# Nanobody designs against a peptidase

The target is a peptidase with this sequence: MIESIQHKGLKLLWEKDNSSKIPATQILKIKMILTLLDSAINVEDMNFPGSGLHPLRGDLAGFWSVKVNGNYRLIFRFENENAFDVDYIDYH

The starting nanobody, numbered sequentially along its chain, is: EVQLVESGGGLVQPGGSLRLSCAASGRFSYVLLTAWYRQAPGKGRELVAGIFRAGHIKYADSVKGRFTISRDNAKNTLYLQMNSLRPEDTAVYYCAAVILDDDDGNFDDGILYMYWGQGTLVTVSS

Backbone model:
Amino acid sequence: MIESIQHKGLKLLWEKDNSSKIPATQILKIKMILTLLDSAINVEDMNFPGSGLHPLRGDLAGFWSVKVNGNYRLIFRFENENAFDVDYIDYH
Amino acid sequence: EVQLVESGGGLVQPGGSLRLSCAASGRFSYVLLTAWYRQAPGKGRELVAGIFRAGHIKYADSVKGRFTISRDNAKNTLYLQMNSLRPEDTAVYYCAAVILDDDDGNFDDGILYMYWGQGTLVTVSS
Repeated sequence: MIESIQHKGLKLLWEKDNSSKIPATQILKIKMILTLLDSAINVEDMNFPGSGLHPLRGDLAGFWSVKVNGNYRLIFRFENENAFDVDYIDYH
Repeated sequence: EVQLVESGGGLVQPGGSLRLSCAASGRFSYVLLTAWYRQAPGKGRELVAGIFRAGHIKYADSVKGRFTISRDNAKNTLYLQMNSLRPEDTAVYYCAAVILDDDDGNFDDGILYMYWGQGTLVTVSS
């Protein structure tokens, strides 16, 4: 279950279905990834083909990453069937 | 190209039972999640129960112990057994699937699709 979202545009999309802060070409995929994350019991539920699910290191240690497209990622912490600090980043 | 058709909704008294069915047809690539959602009047659509590809099952807290999700892969059919029904379970119930496009097995730029049925009304009333 998604418990907190850091990115204001993601929060508007998830809570209000307001996509005005999200690139139009990514809205559908982001909504689907968030739907999966909200339902996930285990972080491995996010390990679908092409997702590139992996833990992050360094400044983002404690986060998991899932590919949206190109260089863009959804990142989150995952504990006890819940997702925290969900964010949307450009990952080079 | 995926069609989902729900059936089994109706009027039932509190404490009663219903079994919903969702028949799936069309071209199936890679199914990540099959689920039941519901929408009560004046409320948003909420997850009731879902089955992930890995076999993990999620229930909303409000239905745990009363509802059971299952699927028959041979018939491409998803079921929801609803027991001990309450007036607050009154809603339109939707079958849904999240599917990843398998475009020649290349998922790097794969497209996630969410398909919905047209819904089946469940009314729990005296």

All structures and outcomes described here are model predictions, and none comes from an experiment.

Design 1. The binder takes two substitutions, alanine 54 to leucine in CDR2 and valine 98 to isoleucine in CDR3. The starting nanobody cannot be placed reliably on the target, so the old contacts are unknown. The pair outperforms the start in silico and becomes the running best. Leu54 rests against target Glu44, and Ile98 against the helical Thr35 and Leu36. Larger hydrophobic side chains may fill the interface better, though neither can be credited alone.

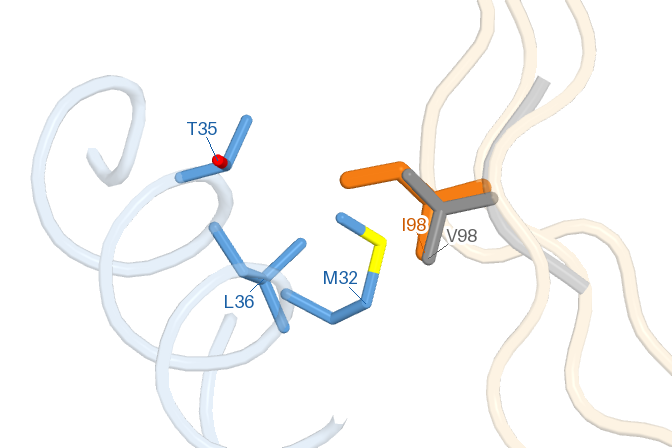
Binder valine 98 (gray) to isoleucine (orange), with target Met32, Thr35 and Leu36 in blue. Throughout, dashed lines are the polar contacts of just the one model drawn; the text counts only contacts that most of the models share.

Design 2. The substitution is lysine 58 to arginine in CDR2, where the lysine touches target Ile41. The result is far superior by the score and is carried forward. Arg58 lies against target Met1, Ser39 and Ile41 and hydrogen-bonds to the backbone of Ala40 and Glu81. Its broad guanidinium group probably bridges these loops as lysine's amine cannot. Elsewhere, binder Leu33 gains target Leu36 and Ser39, while binder Arg53 loses a hydrogen bond to the backbone of target Asn47.

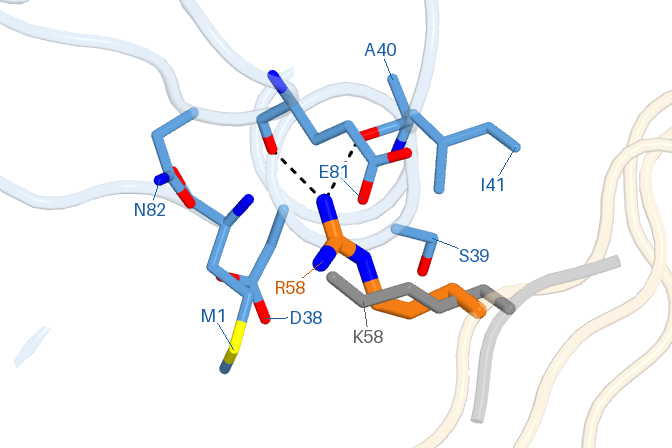
Binder lysine 58 to arginine, with target Met1, Ser39, Ala40, Ile41 and Glu81.

Design 3. Arginine 58 to methionine replaces that bridging side chain, and phenylalanine 107 to valine alters a CDR3 contact with target Pro49. Together they are predicted to weaken binding, and neither is kept. Met58 touches only target Ile41, and binder Leu33 loses target Ser39, although binder Arg53 regains its bond. Val107 meets target Pro49 and Gly50. Methionine's inability to donate side-chain hydrogen bonds is a plausible cause, but the valine may contribute.

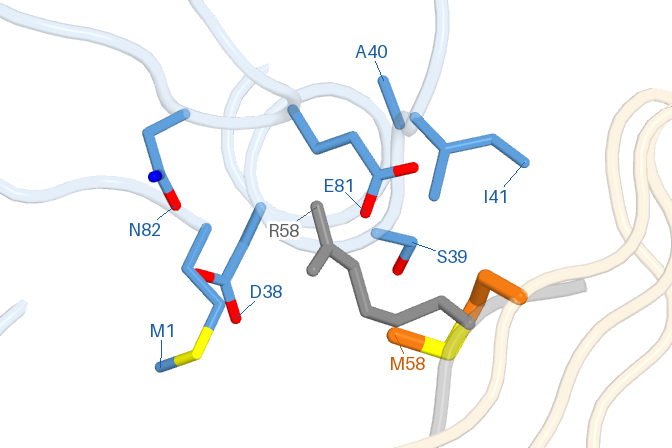
Binder arginine 58 to methionine, with target Met1, Ser39, Ala40, Ile41 and Glu81.

Design 4. Histidine 56 to isoleucine changes a CDR2 residue that sits against target Ile41, Asn42 and Asp45 and hydrogen-bonds to the aspartate. This design underperforms badly in silico and is dropped. The model no longer settles on a trustworthy arrangement, so new contacts cannot be read. A branched hydrocarbon presumably suits this polar patch poorly, depriving the carboxylate of a partner.

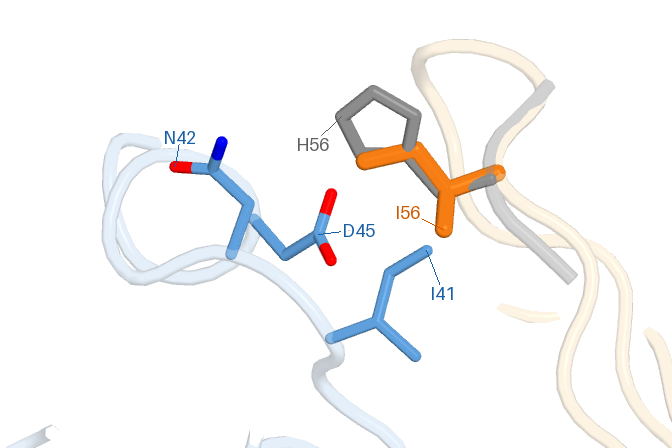
Binder histidine 56 to isoleucine, laid onto the earlier design's pose, with target Ile41, Asn42 and Asp45.

Design 5. In CDR3, leucine 100 to tyrosine replaces a side chain touching target Pro49. By the score it is inferior to the running best, so leucine stays. Tyr100 touches the same proline, and the contacts do not explain the decline.

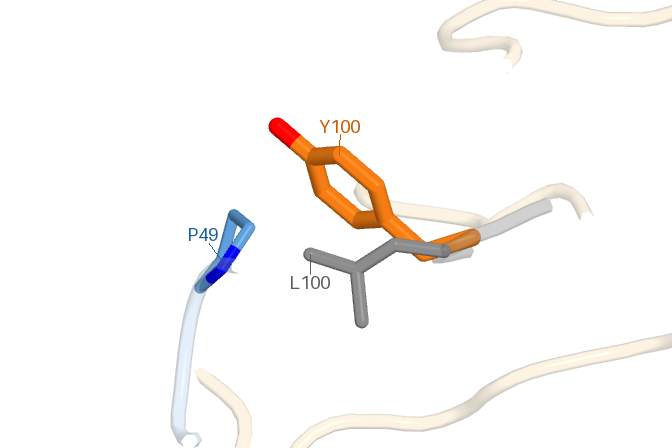
Binder leucine 100 to tyrosine, beside target Pro49.

Design 6. Aspartate 102 to serine and aspartate 108 to glutamate both fall in CDR3. Asp102 has no lasting contact with the target, and Asp108 only grazes target Gly50. The pair is predicted to stabilize the complex, and both join the running best. Ser102 also lacks a lasting contact, while Glu108 lies against target Pro49 and hydrogen-bonds to the Gly50 backbone. The extra methylene may bring the carboxylate within reach, although an indirect effect of the serine cannot be excluded.

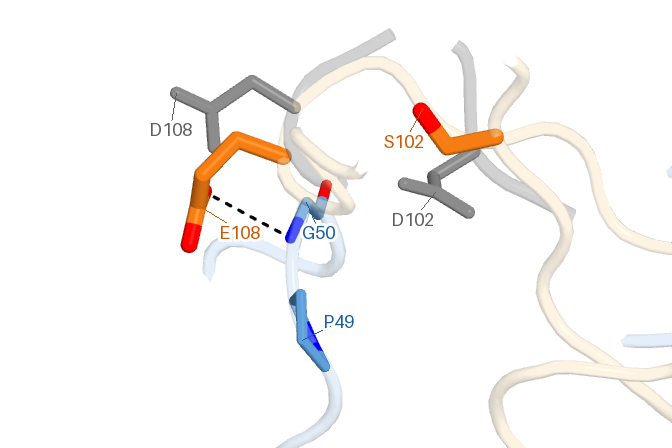
Binder aspartate 108 to glutamate and aspartate 102 to serine, with target Pro49 and Gly50.

Design 7. Leucine 54 to phenylalanine is combined with arginine 58 to lysine. The leucine touches target Glu44, and the arginine bridges the target backbone at Ala40 and Glu81. Predicted binding weakens sharply, and both are discarded. Phe54 merely brushes target Glu44 and Asn47. Lys58 keeps target Ser39 and Ile41 but bonds to the Asp38 backbone instead, and binder Leu33 loses target Leu36 and Ser39. Design 2 suggests that losing arginine explains much of this, leaving the phenylalanine's share unknown.

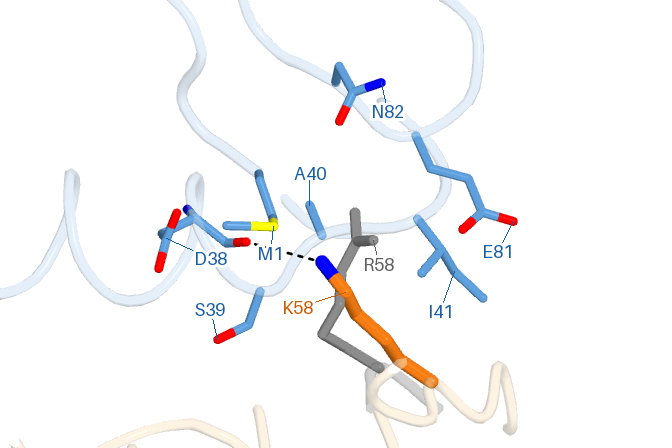
Binder arginine 58 to lysine, with target Asp38, Ser39, Ala40, Ile41 and Glu81.

Design 8. Leucine 112 to phenylalanine enlarges a CDR3 residue lying against target Met32 and Phe48. The design underperforms in silico and is set aside. Phe112 keeps those partners and adds target Lys29, while binder Arg58 loses target Met1. The rigid ring may fit this hydrophobic patch less comfortably than leucine, despite its longer reach.

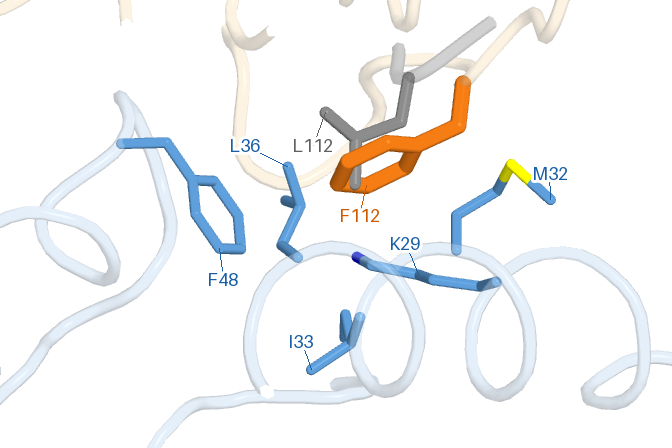
Binder leucine 112 to phenylalanine, with target Lys29, Met32 and Phe48.

Design 9. Phenylalanine 52 to tyrosine adds a hydroxyl to a CDR2 ring that contacts target Leu36, Ser39, Ala40 and Asp45. It is predicted to destabilize the complex greatly and is not kept. Tyr52 retains those contacts and adds hydrogen bonds to the backbone of target Leu36 and Ala40, so the contacts alone do not account for the outcome. Perhaps the longer side chain crowds the site, or burying its hydroxyl costs more than the bonds repay.

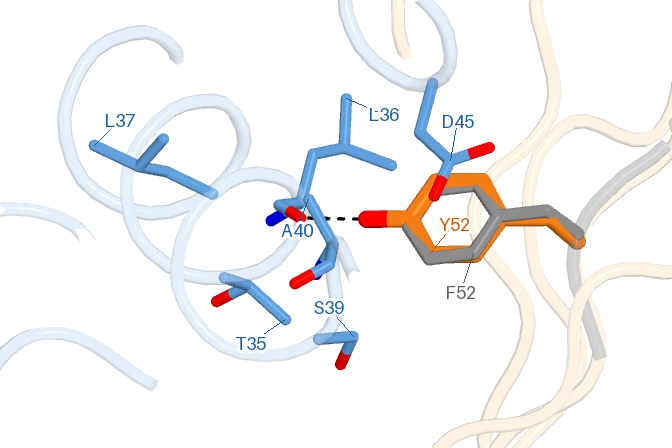
Binder phenylalanine 52 to tyrosine, with target Leu36, Ser39, Ala40 and Asp45.

Design 10. Phenylalanine 52 to threonine puts a small polar residue in place of the same ring, next to target Leu36, Ser39, Ala40 and Asp45. This design is superior by the score and becomes the running best. Thr52 touches only target Asp45, to which it hydrogen-bonds. Binder Ile98 gains target Met32, while binder Leu33 loses target Leu36 and the binder's framework Leu47 loses target Ser39. A compact partner for the carboxylate seems to be worth more here than broad aromatic contact.

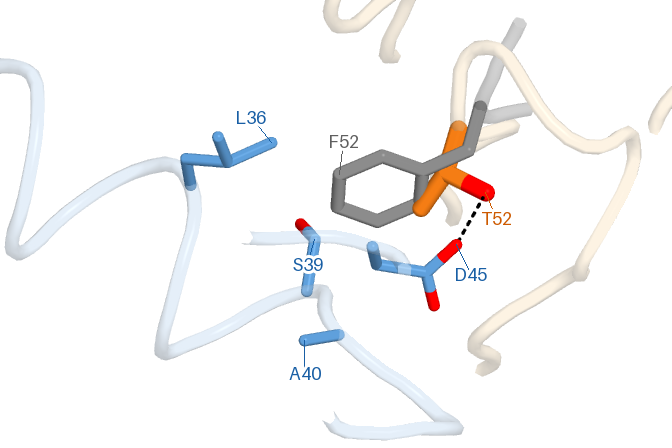
Binder phenylalanine 52 to threonine, with target Leu36, Ser39, Ala40 and Asp45.

Design 11. Arginine 58 to leucine comes with phenylalanine 107 to leucine. The arginine bonds to the target backbone at Ala40 and Glu81, and the phenylalanine touches target Pro49. In silico the pair underperforms, leaving the running best unchanged. Leu58 meets target Ser39 and Ile41 without hydrogen bonds, and Leu107 keeps target Pro49. Binder Arg53 gains bonds to the backbone of target Glu44 and Asp45, but binder His56 and Met114 lose packing against target Asp45 and Thr35, respectively. The missing arginine is again the likely cause, though it is not isolated.

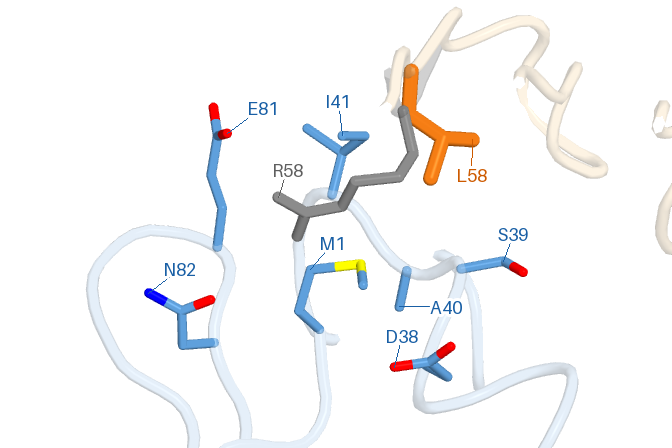
Binder arginine 58 to leucine, with target Met1, Ser39, Ala40, Ile41 and Glu81.

Design 12. Threonine 52 to asparagine exchanges a hydrogen-bond partner of target Asp45 for another small polar residue. The design is about level by the score, and threonine stays. Asn52 also bonds to that aspartate. Binder Leu33 regains target Leu36 and binder Arg53 engages target Asp45 and Phe48, while binder Met114 loses target Thr35. The tie suggests that the bond to Asp45 matters more than which compact residue supplies it.

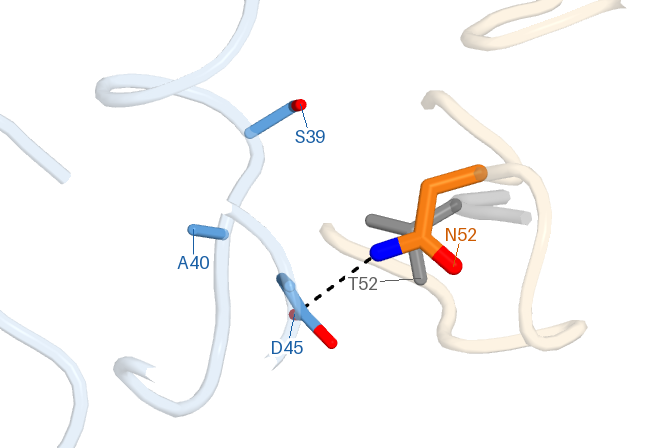
Binder threonine 52 to asparagine, with target Ser39, Ala40 and Asp45.

Design 13. In CDR1, leucine 33 to serine shortens a side chain resting on target Ser39. Binding is predicted to weaken greatly, so leucine is retained. Ser33 makes only glancing contact with target Leu36 and Ser39, and binder Ile98 loses target Met32. Leucine's nonpolar bulk probably fills space against the helix and may help to position CDR3.

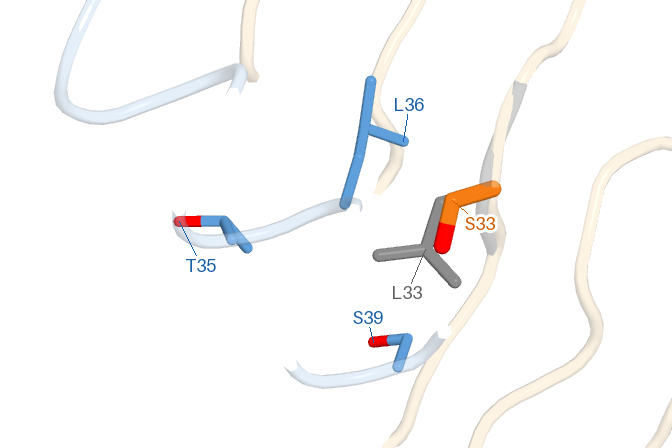
Binder leucine 33 to serine, with target Thr35, Leu36 and Ser39.

Design 14. Leucine 32 to aspartate changes the neighbouring CDR1 residue, which contacts target Leu36 and Phe48. Far inferior by the score, this design is dropped. Asp32 keeps target Leu36 but loses Phe48. Binder Leu100 and Glu108 both lose target Pro49, and the bond to target Gly50 disappears. A charge on this hydrophobic patch is probably costly to bury and appears to disturb CDR3 as well.

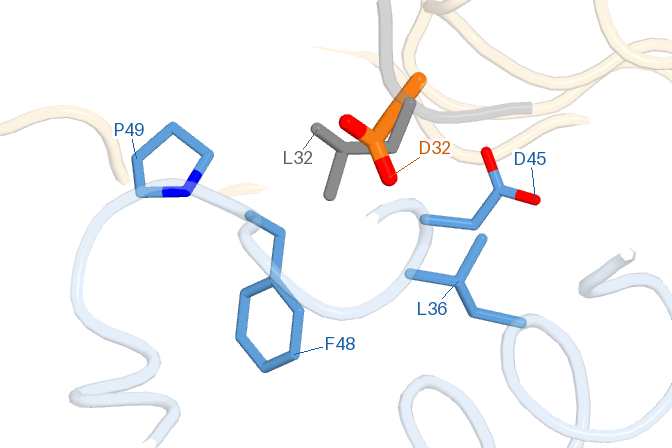
Binder leucine 32 to aspartate, with target Leu36, Asp45, Phe48 and Pro49.

Design 15. Isoleucine 98 to leucine moves the branch point of a CDR3 side chain touching target Met32, Thr35 and Leu36. Predicted binding is essentially unchanged, and isoleucine remains. Leu98 keeps target Met32 and Leu36 but not Thr35, and binder Leu112 loses target Lys29. Hydrophobic volume seems to count for more here than exact shape.

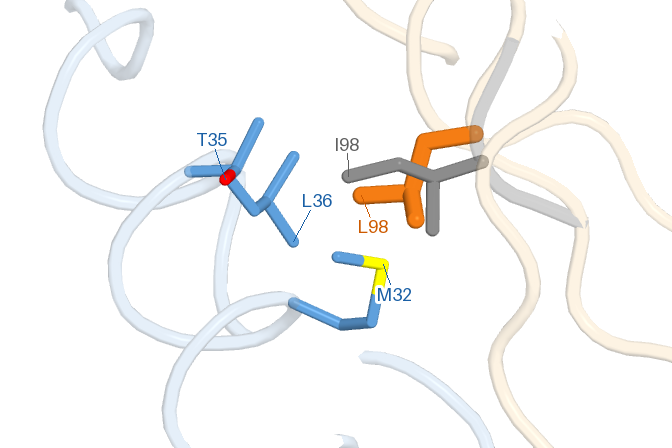
Binder isoleucine 98 to leucine, with target Met32, Thr35 and Leu36.

Design 16. Leucine 112 to phenylalanine recurs, now with Thr52 in the binder and with the leucine touching target Lys29, Met32 and Phe48. The substitution is predicted to destabilize the complex and is not adopted. Phe112 has the same partners, and binder Arg53 gains target Phe48. No lost contact explains the result, but its agreement with design 8 suggests that the site prefers leucine's smaller, aliphatic shape.

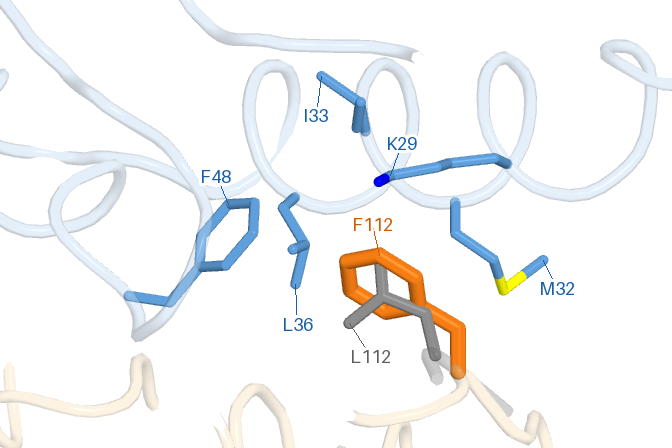
Binder leucine 112 to phenylalanine, with target Lys29, Met32, Ile33, Leu36 and Phe48.

The best overall is design 10, which far outperforms the start in silico and has a confidently predicted interface. It carries phenylalanine 52 to threonine, alanine 54 to leucine, lysine 58 to arginine, valine 98 to isoleucine, aspartate 102 to serine and aspartate 108 to glutamate.

Its sequence is: EVQLVESGGGLVQPGGSLRLSCAASGRFSYVLLTAWYRQAPGKGRELVAGITRLGHIRYADSVKGRFTISRDNAKNTLYLQMNSLRPEDTAVYYCAAIILDSDDGNFEDGILYMYWGQGTLVTVSS

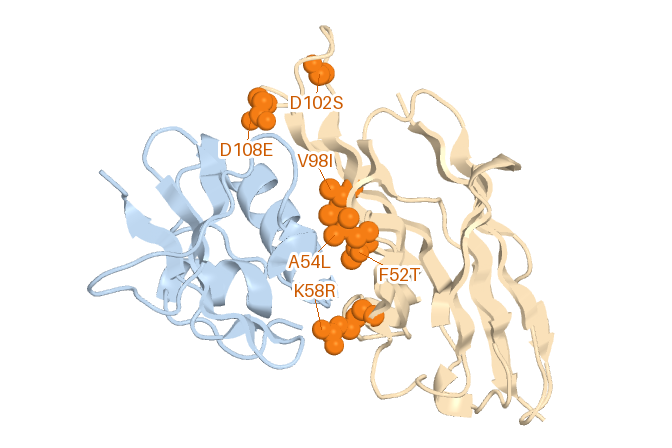
The whole final complex, with the target in pale blue, the binder in pale orange and the side chains that differ from the start as orange spheres.

For this target, the predictions favor specific polar contacts from CDR2. These are arginine at binder position 58 to reach the target backbone at Ala40 and Glu81, and histidine at 56 with threonine or asparagine at 52 to hydrogen-bond to target Asp45. From CDR1 and CDR3 they favor medium-sized aliphatic side chains against target Met32, Thr35, Leu36, Ser39 and Phe48: leucine at binder positions 32, 33 and 112, and isoleucine or leucine at 98. Binder Tyr30, Leu100, Phe107 and Glu108 gather around target Pro49, and binder Leu54 covers target Glu44. Support for Leu54, Phe107 and Glu108 comes only from paired substitutions, and Tyr30 is untested.

The predictions argue against replacing binder Arg58, and against isoleucine at 56, aspartate at 32 or serine at 33. They also disfavor aromatic rings at 52, especially tyrosine, along with tyrosine at 100 and phenylalanine at 112, even where the larger residue keeps or adds contacts.